# A minibinder on the aromatic and acidic surface of a DUF4303 protein

The binder covers a mixed surface of exposed aromatic rings, aliphatic side chains and scattered aspartates. That surface belongs to a DUF4303 domain-containing protein from Planctomycetaceae, of which the sequence here may be a single domain. All structures and effects on binding come from computation, not experiment.

Target: MPELPWAEIRDSLMNAIRDALPLQVRKAAGERIAGLGLHIDAYYGSAGLYLLPESAAHKLDADALDNIGDWPISTDWVLSDDHSQAFSAHWKSWEDWFSTHRDDITDEQDSQRGLLRIACEAIQRLENAGLFDGVPKTEDFKIIIQEHDEPTALGVERYRQFVRTGLVRCDGDP

Starting 79-residue binder: MSENERLVYRIAHELDDQYDVGSPFQAMRLAAGAVRKFLALGGKASREELYEIVESVLEEYDIDVPPEAIDHVVRRLSR

Structure prediction before any mutation:
């Protein structure tokens, strides 16, 4: 199987987050942020950045608090011309590979695991570089890295587990 | 996820599942591009404008799909 350009995809994701975060924090209008969410879809090749302002955290029910798709502040990377085009350029190699090998793909989880790993790496590198230090946060501030259509419990724990162990869990793991 | 993002995912899934679109990534590019251009027109477009939007996206990303896939996207945006 041809190797995907994981380092380039990770660096592009880091740049997209770096560019989007100030605008997303501005949308919170000075509120503290209770959560930062990164949505990943390895099958369709999409991503999205989400923020949970403190006021919304008080209004959402328990299920929605852990499902970043329900959060009110989002980056429309799928719909944004600037982010969509730049992000798609880095997926080109993955798209070419998929188009060539779609009948030979026997385990999408390996591609999913790879993308979730570099997503965790991207967030970790940005955190270590101090990107989030200037974001006003609640005491229970959380980072959720969620794959599309997976049980929310996996996304809630993924980043913490990765920081602790270097490993990512995917839907379907024992 | 916004209502428009959910629409993009729904269209991409339908294209990937029901039509010969080539790849999931191409299905997403077609769905996202079509919704984006539709919203740029204010979320209202004639049937002719919708076909022009879809054809513009296909040309932009060099996507080749059967005519029924084009009809499907147009129907989705007409609602």
């Amino acid at each position: 199987m041809p190797e995907l350009p994981w380092a380039e995809i990770r660096d592009s994701l880091m740049n997209a987050i770096r560019d989007a975060l100030p605008l997303q924090v501005r949308k919170a209008a000075g509120e503290r942020i209770a959560g930062l969410g990164l949505h990943i879809d390895a099958y369709y090749g999409s991503a999205g950045l989400y923020l949970l302002p403190e006021s919304a955290a008080h209004k959402l029910d328990a299920d929605a608090l852990d499902n970043i798709g329900d959060w009110p502040i989002s980056t429309d990377w799928v719909l944004s011309d600037d982010h969509s085009q730049a992000f798609s350029a880095h997926w080109k190699s993955w798209e070419d590979w998929f188009s060539t090998h779609r009948d030979d793909i026997t385990d999408e989880q390996d591609s999913q695991r790879g993308l979730l790993r570099i997503a965790c790496e991207a967030i970790q590198r940005l955190e270590n570089a101090g990107l989030f230090d200037g974001v006003p946060k609640t005491e229970d501030f959380k980072i959720i890295i969620q794959e599309h259509d997976e049980p929310t419990a996996l996304g809630v724990e993924r980043y913490r587990q990765f920081v602790r162990t270097g490993l990512v869990r995917c839907d379907g793991d024992p | 996820m916004s209502e428009n993002e959910r629409l993009v995912y729904r269209i991409a899934h339908e294209l990937d599942d029901q039509y010969d679109v080539g790849s999931p990534f191409q299905a997403m590019r077609l769905a996202a591009g079509a919704v984006r251009k539709f919203l740029a027109l204010g979320g209202k477009a004639s049937r002719e404008e919708l076909y022009e939007i879809v054809e513009s996206v296909l040309e932009e990303y060099d996507i080749d799909v059967p005519p029924e896939a084009i009809d499907h996207v147009v129907r989705r945006l007409s609602r």

Each design makes one or more swaps in the incumbent, the best binder so far, and is compared with it. Residues belong to the binder unless marked as the target's.

## The first helix and its acidic neighbours

What does Y9L do? On the first helix, Y9 lies against target D41, Y44 and H148 and hydrogen-bonds to target S46.

Prediction: A large loss, with no reliable binding pose. Leucine has neither ring nor hydroxyl, and either could matter.

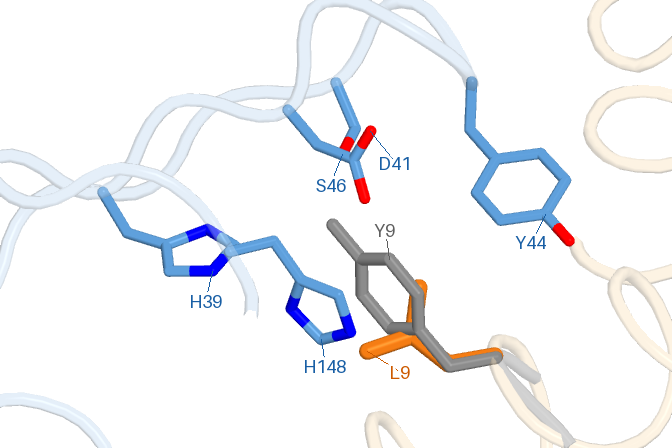
Y9L is overlaid on the earlier pose near target D41, Y44, S46 and H148, with the old side chain gray, the new one orange and target residues blue. Throughout, dashed lines are the polar contacts of just the one model drawn; the text goes by what most predictions agree on, which may be fewer bonds.

What about Y9F, which keeps the ring beside those same target residues?

Prediction: This design also underperforms badly in silico and cannot be placed with confidence. Only the hydroxyl is missing, so hydrogen bonding in this polar spot is probably important.

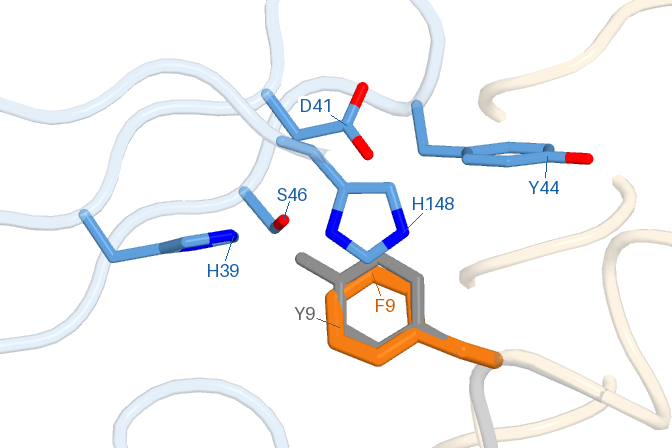
Y9F is overlaid on the earlier pose near target D41, S46 and H148.

How does E5Q fare? E5, a turn earlier, rests against target D76, putting like charges together.

Prediction: Predicted binding is improved, and E5Q enters the incumbent. Q5 only brushes target Y50, S74, T75 and D76. Y9 gains a hydrogen bond to target D41, while R6 loses its salt bridge to target D70. Relief of charge repulsion is the likely benefit.

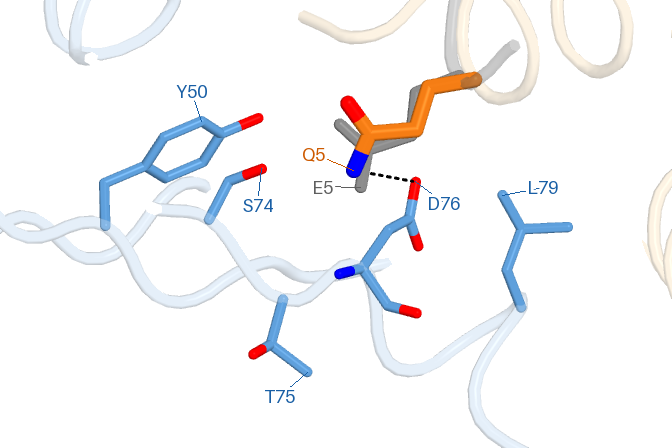
E5Q is shown with target Y50, S74, T75 and D76.

## The aromatic patch

What follows from F25I+R29L+A32S on the second helix? F25 nestles among target Y43, Y44, G45, W91, W94 and F98. R29 grazes target S88 and W91, and A32 has no stable contact in this incumbent.

Prediction: The result is a large loss and no dependable pose. Removing the ring from an aromatic patch is a plausible cause, but the swaps cannot be judged separately.

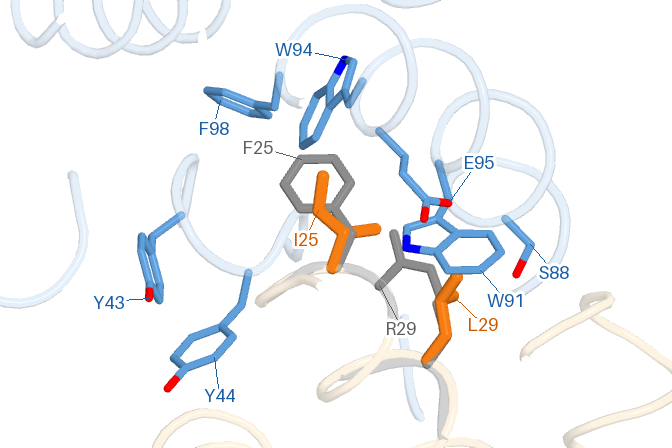
F25I+R29L is overlaid on the earlier pose near target Y43, Y44, W91 and W94.

What happens with H13D? H13, on the first helix, only skims target Y44.

Prediction: Predicted binding is sharply reduced, and no trustworthy pose emerges. So light an original contact does not explain the drop.

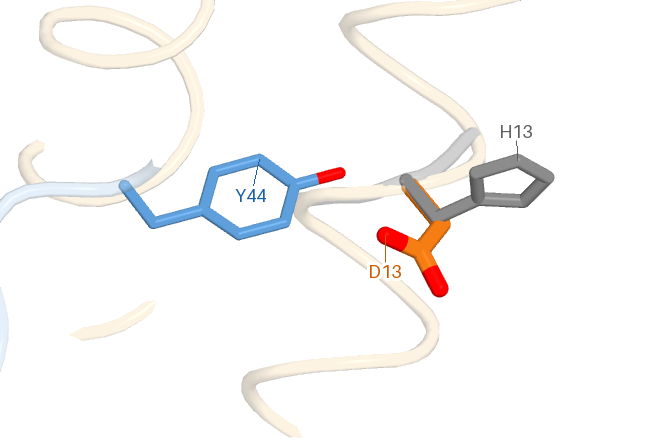
H13D is overlaid on the earlier pose beside target Y44.

How does R29K compare, given arginine's faint contact with target S88 and W91?

Prediction: It underperforms in silico, even though K29 forms a salt bridge with target E95. Arginine's broader hydrogen-bonding tip may suit the site better, but the contacts give no clear reason.

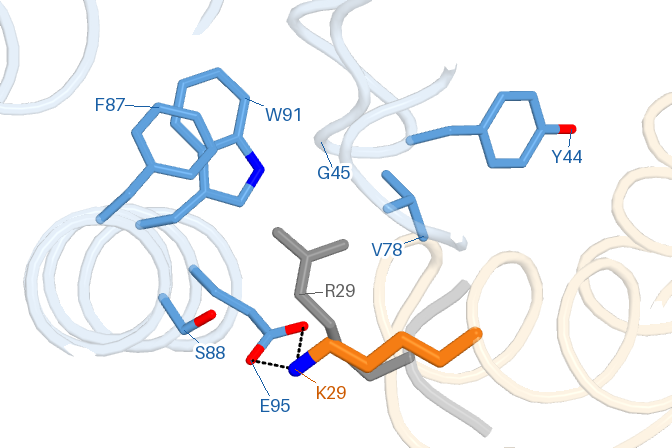
R29K is shown with target S88, W91 and E95.

## Along the paired helices

What does Q5M change? Q5 sits lightly against target Y50, S74, T75 and D76.

Prediction: A large gain makes this the incumbent. M5 settles against target D76, V78 and L79, and D16 picks up contact with target Y44. Methionine probably avoids repulsion as glutamine does, while also burying hydrophobic surface.

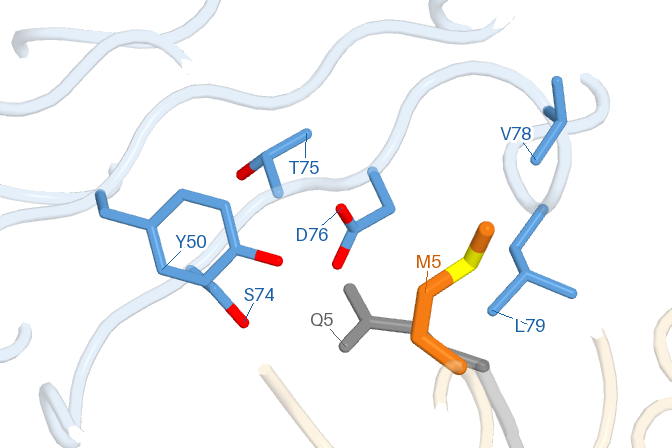
Q5M is shown with target D76, V78 and L79.

What comes of H13D+F25W+A27I? H13 grazes target Y44, F25 lies against target Y43, Y44, G45, W94 and F98, and A27 on the second helix has no lasting contact.

Prediction: The combination outperforms in silico, and all three swaps are carried forward. D13 hydrogen-bonds to target Y44, including through a backbone bond, I27 leans on that tyrosine, and W25 rests on target E95. A12 gains a backbone hydrogen bond with target Y44 and R29 bonds to that residue's backbone, while D16 loses contact with it.

Closer enclosure of the tyrosine may explain the gain, though no swap can take sole credit. H13D alone was a large predicted loss in the earlier incumbent, so its effect apparently depends on its surroundings.

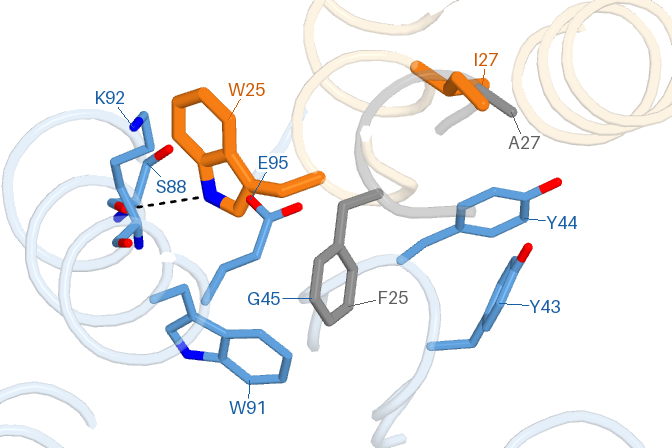
F25W+A27I is shown with target Y43, Y44, W91 and E95.

Does Q26E matter? Q26, on the second helix, makes no regular contact with the target.

Prediction: Predicted binding is essentially unchanged, and the incumbent stays. E26 is equally unengaged, so its charge probably has little to act on.

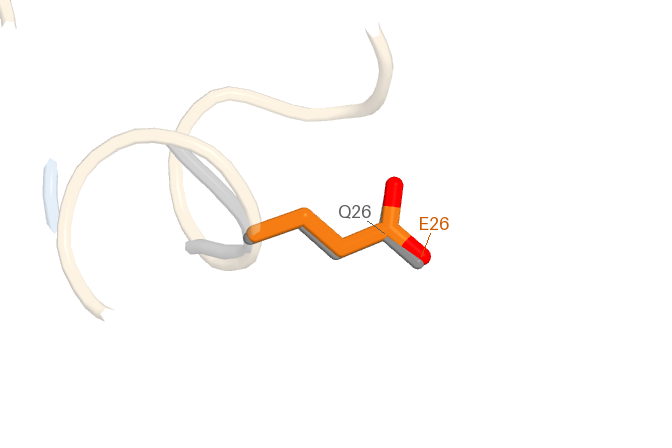
Q26E is shown with the old binder overlaid on the new pose and no target residue close enough to draw.

Where does Y9K lead? Y9 now hydrogen-bonds to target D41 and fits against target D41, Y44 and H148.

Prediction: It brings a loss. K9 forms a salt bridge with target D41 but gives up the ring's packing. Together with Y9L and Y9F, this suggests that the site wants both a ring and a polar tip.

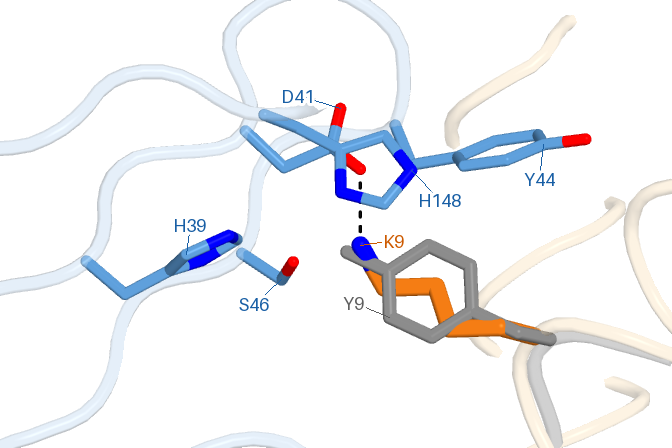
Y9K is shown with target D41, Y44 and H148.

What is the effect of R10A? R10 is on the first helix, without a stable target partner.

Prediction: The design runs about level with the incumbent and is not kept. A10 has no partner either, so the long side chain seems dispensable.

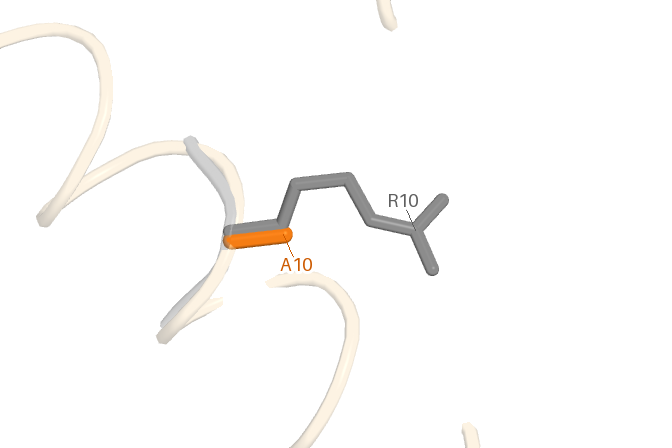
R10A is shown with no target residue close enough to draw.

How does A12I do? A12, on the first helix, sits against target Y44 and shares a backbone hydrogen bond with it.

Prediction: Predicted binding is reduced. I12 still touches target Y44, and D16 gains a hydrogen bond to it, but the backbone bonds at positions 12 and 13 disappear. Y9 also loses contact with target Y44, and V8 with target L79. The branched side chain probably crowds a close fit.

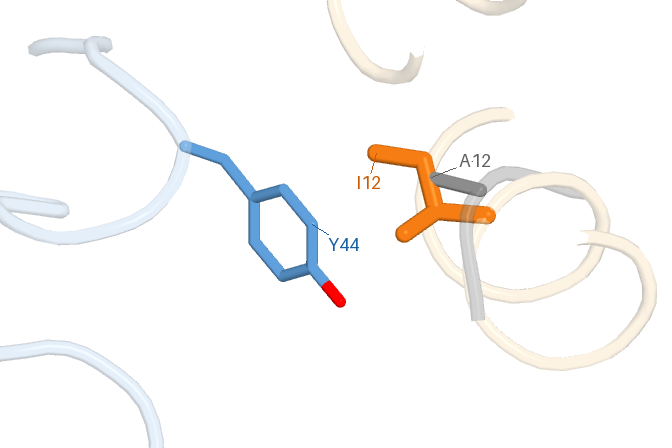
A12I is shown beside target Y44, with the old binder overlaid on the new pose.

## The loops and fourth helix

What does P66E do at a loop position with no regular target contact?

Prediction: There is no appreciable change, and proline stays. E66 also makes no lasting contact, which likely explains the indifference.

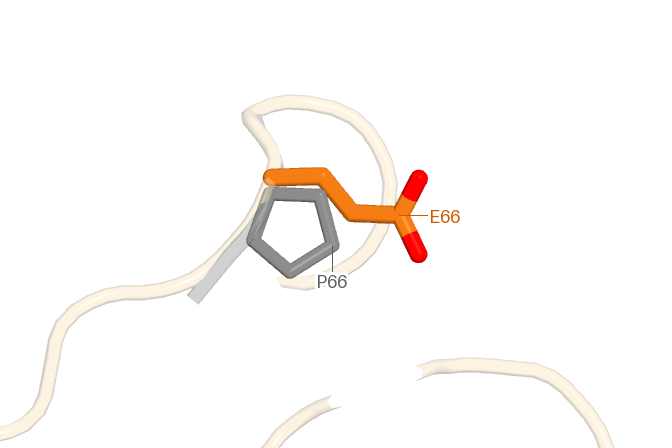
P66E is shown with the old binder overlaid on the new pose and no target residue close enough to draw.

And K44R? The binder's K44 is another loop residue without a stable partner.

Prediction: It roughly matches the incumbent in silico and is set aside. R44 keeps the charge and likewise finds no partner.

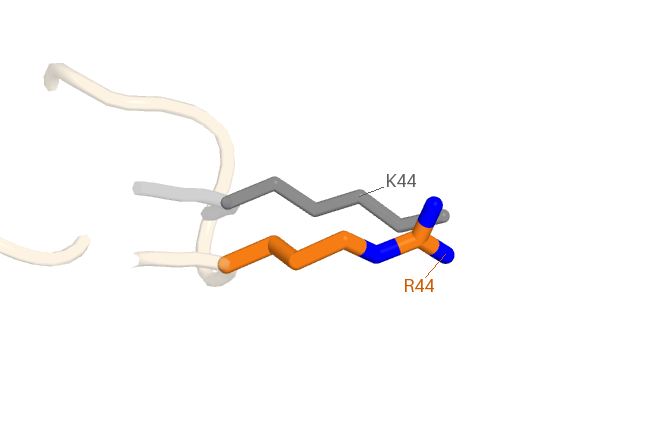
K44R is shown with no target residue close enough to draw.

What about R10A+S78A+R79Q? None of these binder residues, on the first helix, fourth helix and tail respectively, contacts the target consistently.

Prediction: Predicted binding is about the same, so the incumbent stands. The replacements also stay out of the interface.

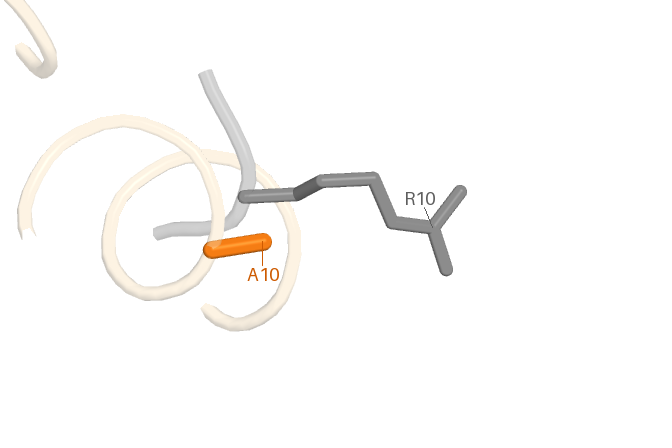
R10A is shown with no target residue close enough to draw.

How does S23E fare? S23 lies in the loop before the second helix, with no persistent target contact.

Prediction: The outcome is effectively a tie, and serine is retained. E23 brushes target R102, apparently too lightly for the opposite charges to help.

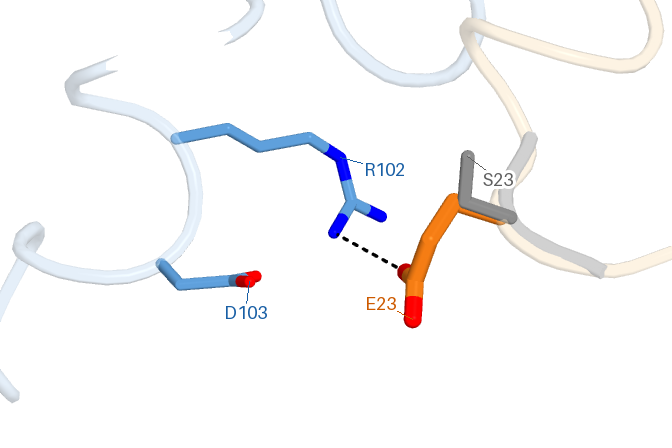
S23E is shown near target R102 and D103, with the old binder overlaid on the new pose.

## The whole interface

The best design carries E5M+H13D+F25W+A27I. It shows a large predicted gain over the start and has a confidently modelled interface.

Final binder: MSENMRLVYRIADELDDQYDVGSPWQIMRLAAGAVRKFLALGGKASREELYEIVESVLEEYDIDVPPEAIDHVVRRLSR

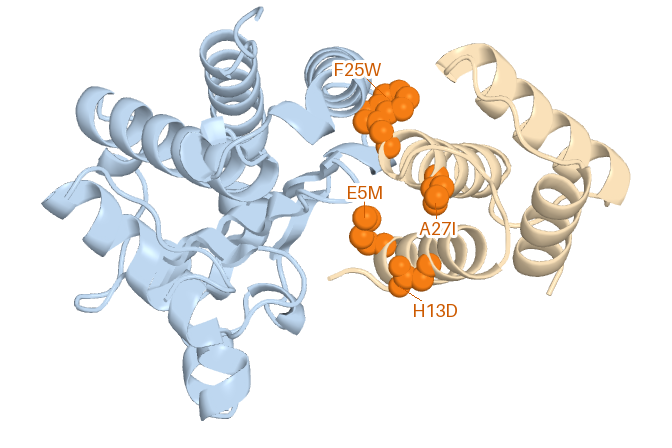
The final complex is shown with the target pale blue, the binder pale orange and the changed side chains as orange spheres.

The predictions favor a binder that surrounds target Y44, with a small residue at position 12 and nonpolar support from P24, I27 and M28. D13, W25 and I27 are supported only as a set. Position 9 prefers tyrosine, whose ring and hydroxyl suit the site by target D41, and position 29 prefers arginine to lysine.

Near target D76, V78 and L79, the predictions favor an uncharged, hydrophobic side chain such as methionine at position 5. V8, A32 and V35 help cover that patch. At the edges, M1 hydrogen-bonds to target G69 and D16 to target Y43, while R36 forms a salt bridge with target D81, though these positions are not varied alone.

The predictions argue against an acid at position 5, bulk at position 12, and giving up Y9 or R29 for the sake of a lysine salt bridge.